Interviewer: The target is a bacterial DUF4160 domain-containing protein: MRKKVRGYILQFTSADHGGRHIHVYRDNHELGVFDLEQGPIRGLDEVWSTELREVIEGFIKELNERGFFRT

The starting minibinder is: SKEIKEVLEIAKKNPYASMLTIFQRMNFLFNRAEKSAKSLKELEKKANELVKEFKKILKKKKFSKRRKDFLISFLERNKRDAIKKAIKRISQ

Folding the sequences together gives this model.
Amino acid sequence: MRKKVRGYILQFTSADHGGRHIHVYRDNHELGVFDLEQGPIRGLDEVWSTELREVIEGFIKELNERGFFRT
Amino acid sequence: SKEIKEVLEIAKKNPYASMLTIFQRMNFLFNRAEKSAKSLKELEKKANELVKEFKKILKKKKFSKRRKDFLISFLERNKRDAIKKAIKRISQ
């Protein structure tokens, strides 16, 4: 699932090692990853903000409502 | 209240699946509270009870401060979204 919100591009994927990741892009650059267990990683923690948290929260709710977290 | 504790107890017993289960259970329990409440006052009471119970569980978990802060923020968003949805349904 891929979506643009407030200038962020969000892409949900499964990681190679079984993790679940939200890749975050802005201005044609990958800012980092939000891991559903670890939180912001791979640089995303360095640009973490209230706006980015709110964007990620909304995306997680949408993924959940659309059934992406089903067993 | 007893159903809430039962659902949260399951998430507590499996540390790896607990984050994913917590996201799913928050969505499930707040949607159930919104659909079953007969008034906004009743919904607020149920939602506040859910917030209290989730906060108790999160306090006992050995999560980092960042993970706890995110889960608390997400919890409050679930409450706000349930109330907004109920206002649309009830008040028109």

Designer: All structures and binding effects here are computed from modelled interfaces, not measured.

Interviewer: The binder's Phe23, in helix 2, touches the target's Leu36, Ile60 and Phe69 and makes a backbone hydrogen bond with its Asn64. Is binding worse or better with F23V?

Designer: Worse, by prediction. The mutant has no reliable placement on the target. Valine may be too short to reach that hydrophobic patch.

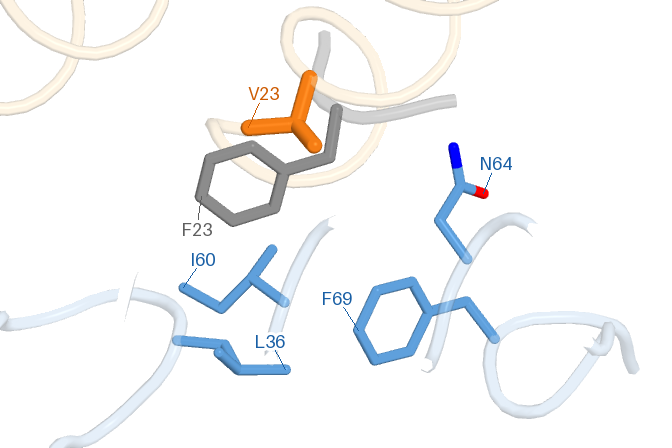
F23V near the target's Leu36, Ile60, Asn64 and Phe69, with the old side chain gray, the new one orange and target residues blue. In every panel, a dashed line is a polar contact in that particular model; the text goes by what most predictions agree on, which may be fewer bonds.

Interviewer: Met19, also in the binder's helix 2, rests against the target's Glu37. What's the likely effect of M19K?

Designer: Likely a large loss in binding, with no dependable docking. Lysine might seem a natural partner for glutamate, but the target's Phe34 and Leu36 are close, and a charge probably suits them poorly.

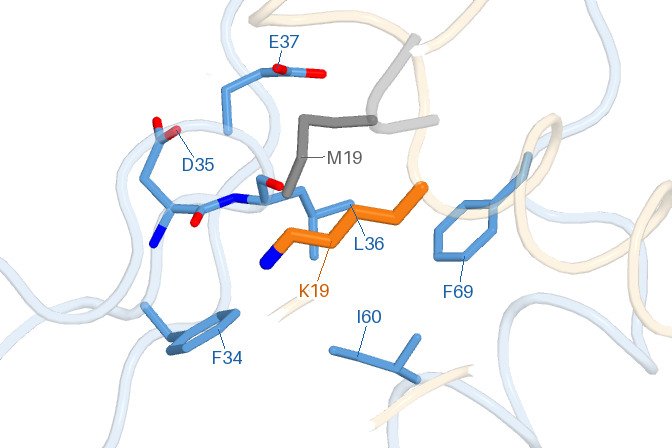
M19K laid onto the earlier design's pose, near the target's Phe34, Leu36 and Glu37.

Interviewer: In helix 4, the binder's Asp81 forms a salt bridge with the target's Lys61. Briefly, what is the expected effect of D81E?

Designer: It's expected to diminish binding, and the pose is uncertain. The charge is unchanged, so the extra length may spoil the pairing.

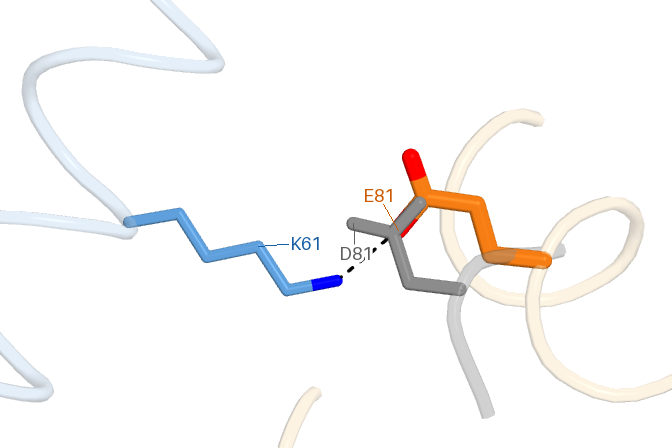
D81E beside the target's Lys61.

Interviewer: Ser73, on the same binder helix, hydrogen-bonds to the target's Arg53 and Glu57. Should S73Q be avoided?

Designer: Yes, predicted binding drops sharply, and no convincing complex emerges. Glutamine can hydrogen-bond too, but probably needs more room than serine's spot offers.

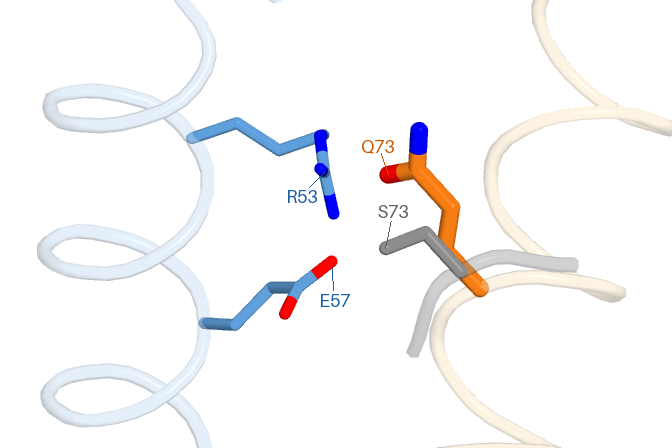
S73Q laid onto the earlier design's pose, with the target's Arg53 and Glu57.

Interviewer: Is binding enhanced by S73D, at that same serine between the target's Arg53 and Glu57?

Designer: No, it's predicted to be diminished, again without a trustworthy pose. Aspartate could attract the arginine but repel the glutamate, whereas a small neutral hydroxyl can serve both.

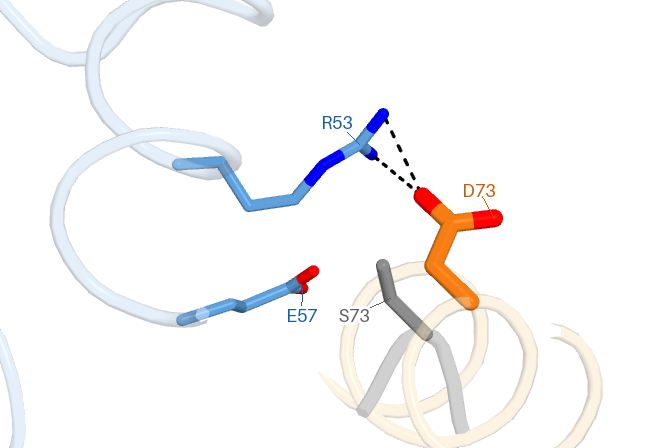
S73D with the target's Arg53 and Glu57.

Interviewer: The binder's Asn27, in helix 2, lies against the target's Asn64. Would dropping N27Y from the panel mean missing a better binder?

Designer: No, drop it; modelled binding declines steeply. The mutant's placement is unresolved, perhaps because a bulky ring crowds this polar stretch of target helix.

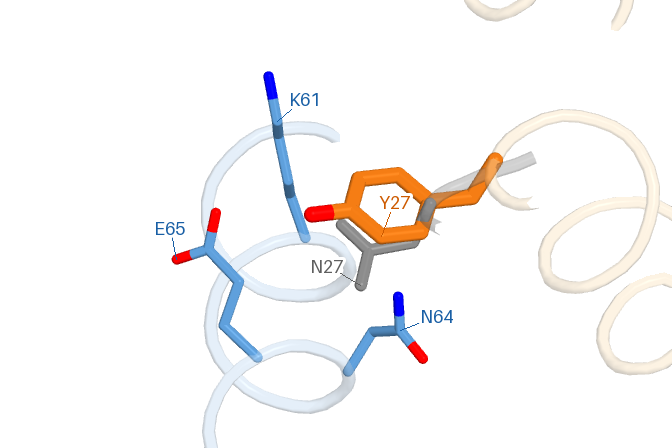
N27Y near the target's Lys61, Asn64 and Glu65.

Interviewer: Back to the binder's Phe23, against the target's Leu36, Ile60, Asn64 and Phe69. Is binding worse or better with F23I?

Designer: Better, in the prediction, so this becomes the current lead. Ile23 keeps only the Ile60 contact. Elsewhere, the binder's Met19 gains contact with the target's Phe34, and its Arg67 loses a salt bridge to the target's Glu37. Isoleucine may offer reach that valine lacks while letting the helix settle differently than phenylalanine does.

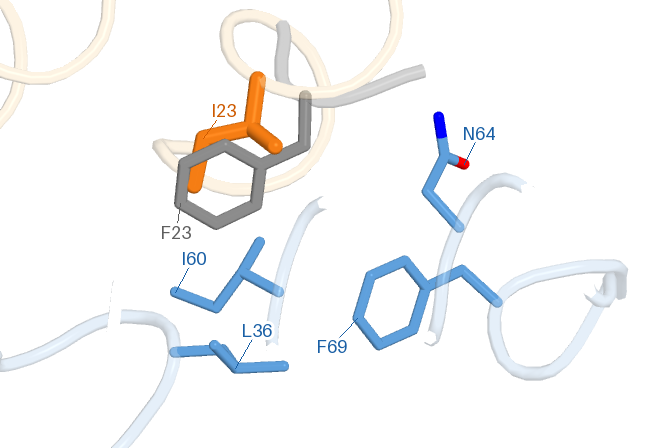
F23I among the target's Leu36, Ile60, Asn64 and Phe69.

Interviewer: In that lead, Ser73 still faces the target's Arg53 and Glu57. What's the likely effect of S73R?

Designer: Likely a large loss, with no credible docking. Arginine could repel Arg53, and since glutamine and aspartate also fare worse, size may be the shared problem.

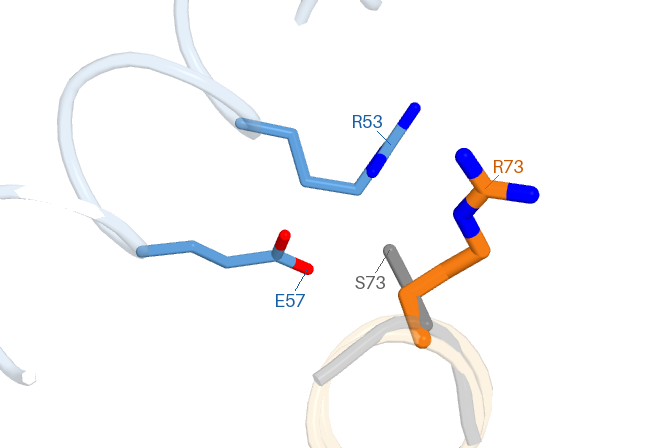
S73R with the target's Arg53 and Glu57.

Interviewer: The binder's Leu20, in helix 2, touches the target's Arg20 and Phe69 and makes a backbone hydrogen bond with its Glu37. In short, what's expected of L20M?

Designer: It's expected to diminish binding greatly. Met20 keeps Arg20 and Phe69 and adds the target's Leu36, but the Glu37 bond disappears. A flexible side chain may hold the backbone less firmly in place.

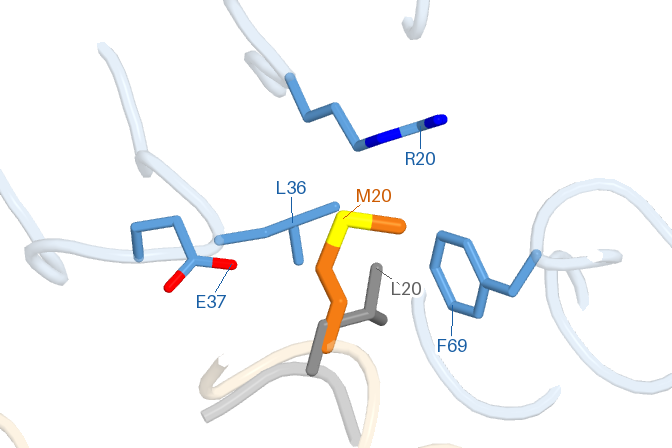
L20M near the target's Arg20, Leu36, Glu37 and Phe69.

Interviewer: Phe70, in the binder's helix 4, nestles among the target's Phe34, Trp48, Arg53, Ile56, Glu57 and Ile60. Should F70Y be avoided?

Designer: Yes, computed binding falls a long way, and the pose becomes unreliable. This largely hydrophobic pocket probably has neither room nor a partner for the added hydroxyl.

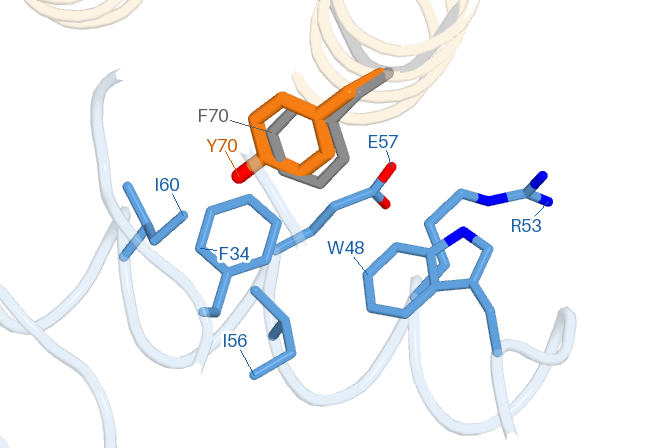
F70Y laid onto the earlier design's pose, near the target's Phe34, Trp48, Ile56 and Ile60.

Interviewer: Ala17, in a binder loop, has no lasting contact with the target. Is binding enhanced by A17G?

Designer: Yes, enhanced in the model, and it joins F23I in the current lead. Gly17 makes no lasting contact either, so contacts don't explain the gain. Glycine might ease the turn into helix 2.

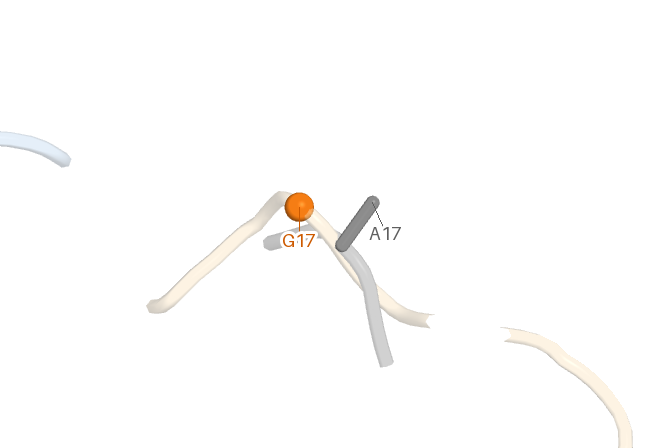
A17G, with no target residue close enough to draw.

Interviewer: The binder's Arg66, in helix 4, leans on the target's Pro40. If I drop R66A, do I miss a better binder?

Designer: No, predicted binding declines markedly. Ala66 only grazes Pro40, which suggests that arginine's long side chain supplies useful contact surface.

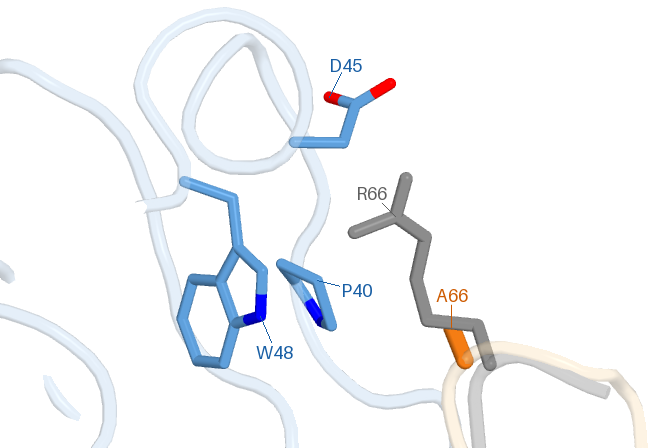
R66A near the target's Pro40, Asp45 and Trp48.

Interviewer: Leu75, also in the binder's helix 4, doesn't steadily touch the target. Is binding worse or better with L75A?

Designer: Better, as computed, and the current lead takes it on. Ala75 also stays clear of the target, and the binder's Ser18 loses a hydrogen bond to the target's Glu37. The contacts don't account for the gain; the binder's helices may settle differently.

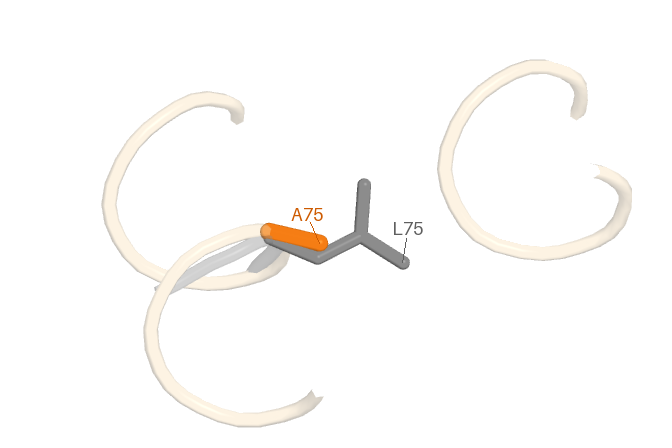
L75A, with no target residue near enough to show.

Interviewer: The binder's Arg77, in helix 4, hydrogen-bonds to the backbone of the target's Glu54 and forms a salt bridge with its Glu57. What's the likely effect of R77L?

Designer: Likely a large loss. Leu77 touches the target's Glu57 and Lys61 but can make neither polar link. The binder's Ser18 regains its Glu37 bond and its Arg66 meets the target's Trp48, while its Leu20 loses the backbone bond with Glu37. Hydrophobic contact seems a poor substitute for charge here.

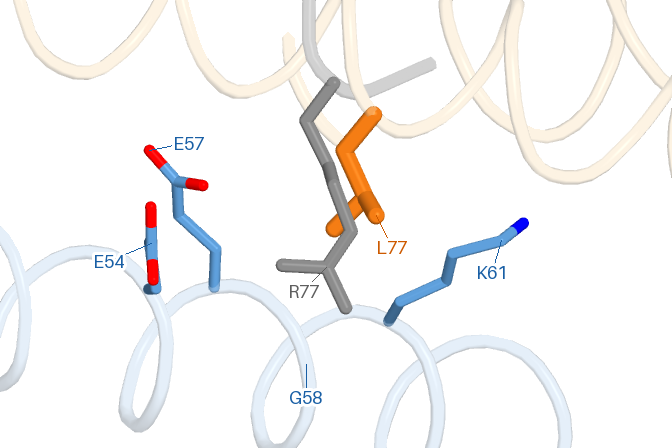
R77L near the target's Glu54, Glu57, Gly58 and Lys61.

Interviewer: And in brief, what's expected of R77Q, replacing that same link to the target's Glu54 and Glu57?

Designer: It's expected to diminish binding substantially, with no settled pose. Glutamine is polar, but like leucine it lacks arginine's charge and reach, which probably both matter.

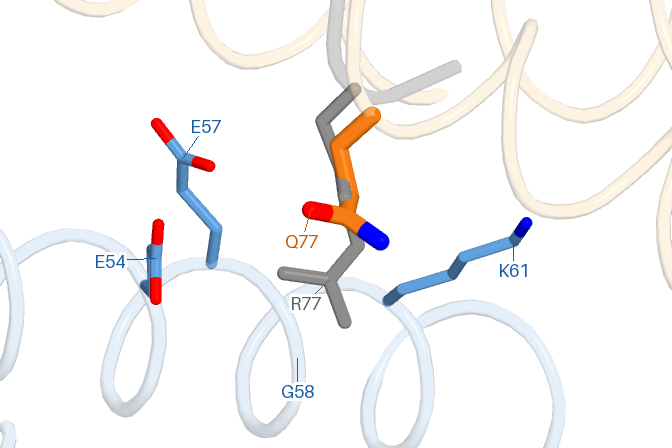
R77Q near the target's Glu54, Glu57, Gly58 and Lys61.

Interviewer: The binder's Leu20 still touches the target's Arg20 and Phe69, with its backbone bond to Glu37. Should L20F be avoided?

Designer: No, it boosts predicted binding and enters the current lead. Phe20 keeps all of those, and adds both contact and a backbone-to-backbone hydrogen bond with the target's Leu36. The binder's Arg67 recovers its Glu37 salt bridge, though its Gln24 loses contact with Phe69. Methionine also reaches Leu36, so the difference may be a rigid ring that steadies the backbone bonds.

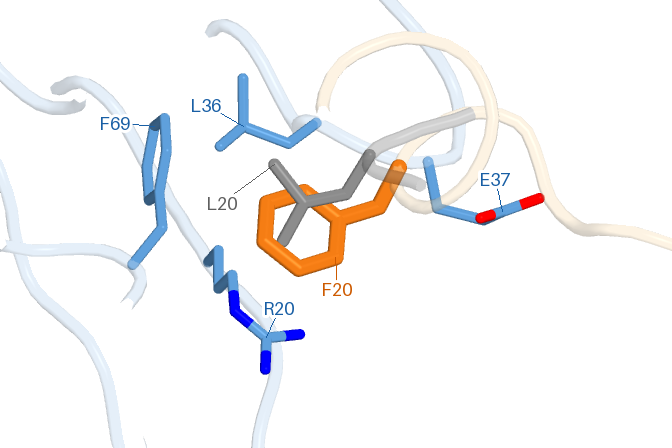
L20F near the target's Arg20, Leu36, Glu37 and Phe69.

Interviewer: Which design is best overall?

Designer: The one carrying A17G, L20F, F23I and L75A, with a confidently modelled interface and far better predicted binding than the start: SKEIKEVLEIAKKNPYGSMFTIIQRMNFLFNRAEKSAKSLKELEKKANELVKEFKKILKKKKFSKRRKDFLISFAERNKRDAIKKAIKRISQ

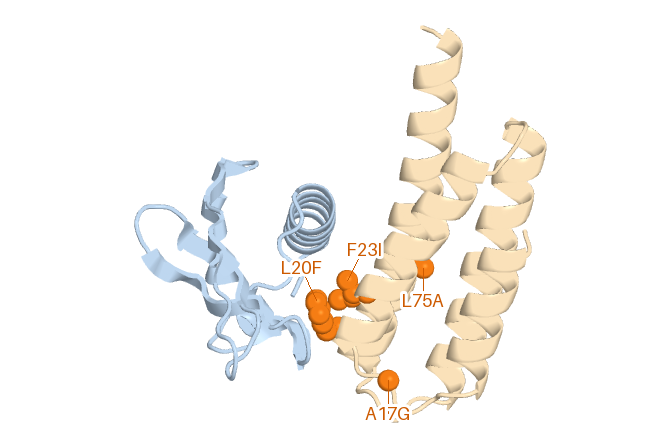
The whole final complex, with the target pale blue, the binder pale orange and side chains that differ from the start as orange spheres.

Interviewer: So what does this target want from a binder?

Designer: The predictions favor hydrophobic anchors surrounded by closely fitted polar groups. In helix 2, that means Met19 against the target's Phe34 and Leu36, aromatic Phe20 against its Arg20, Leu36 and Phe69, and compact Asn27 beside its Asn64. The binder's Ser18 and Arg67 engage the target's Glu37.

In helix 4, they favor Phe70 in the hydrophobic pocket, long Arg66 over the target's Pro40, small neutral Ser73 between its Arg53 and Glu57, and positive Arg77 at its Glu54 and Glu57. The binder's Phe74, Asn78 and short, acidic Asp81 gather around the target's Lys61. Gly17, Ile23 and Ala75 are favored too, though none makes a steady target contact in the final model.

On the binder, the predictions argue against lysine at 19, methionine at 20, valine at 23, tyrosine at 27 or 70, alanine at 66, larger residues at 73, uncharged ones at 77 and a longer acid at 81.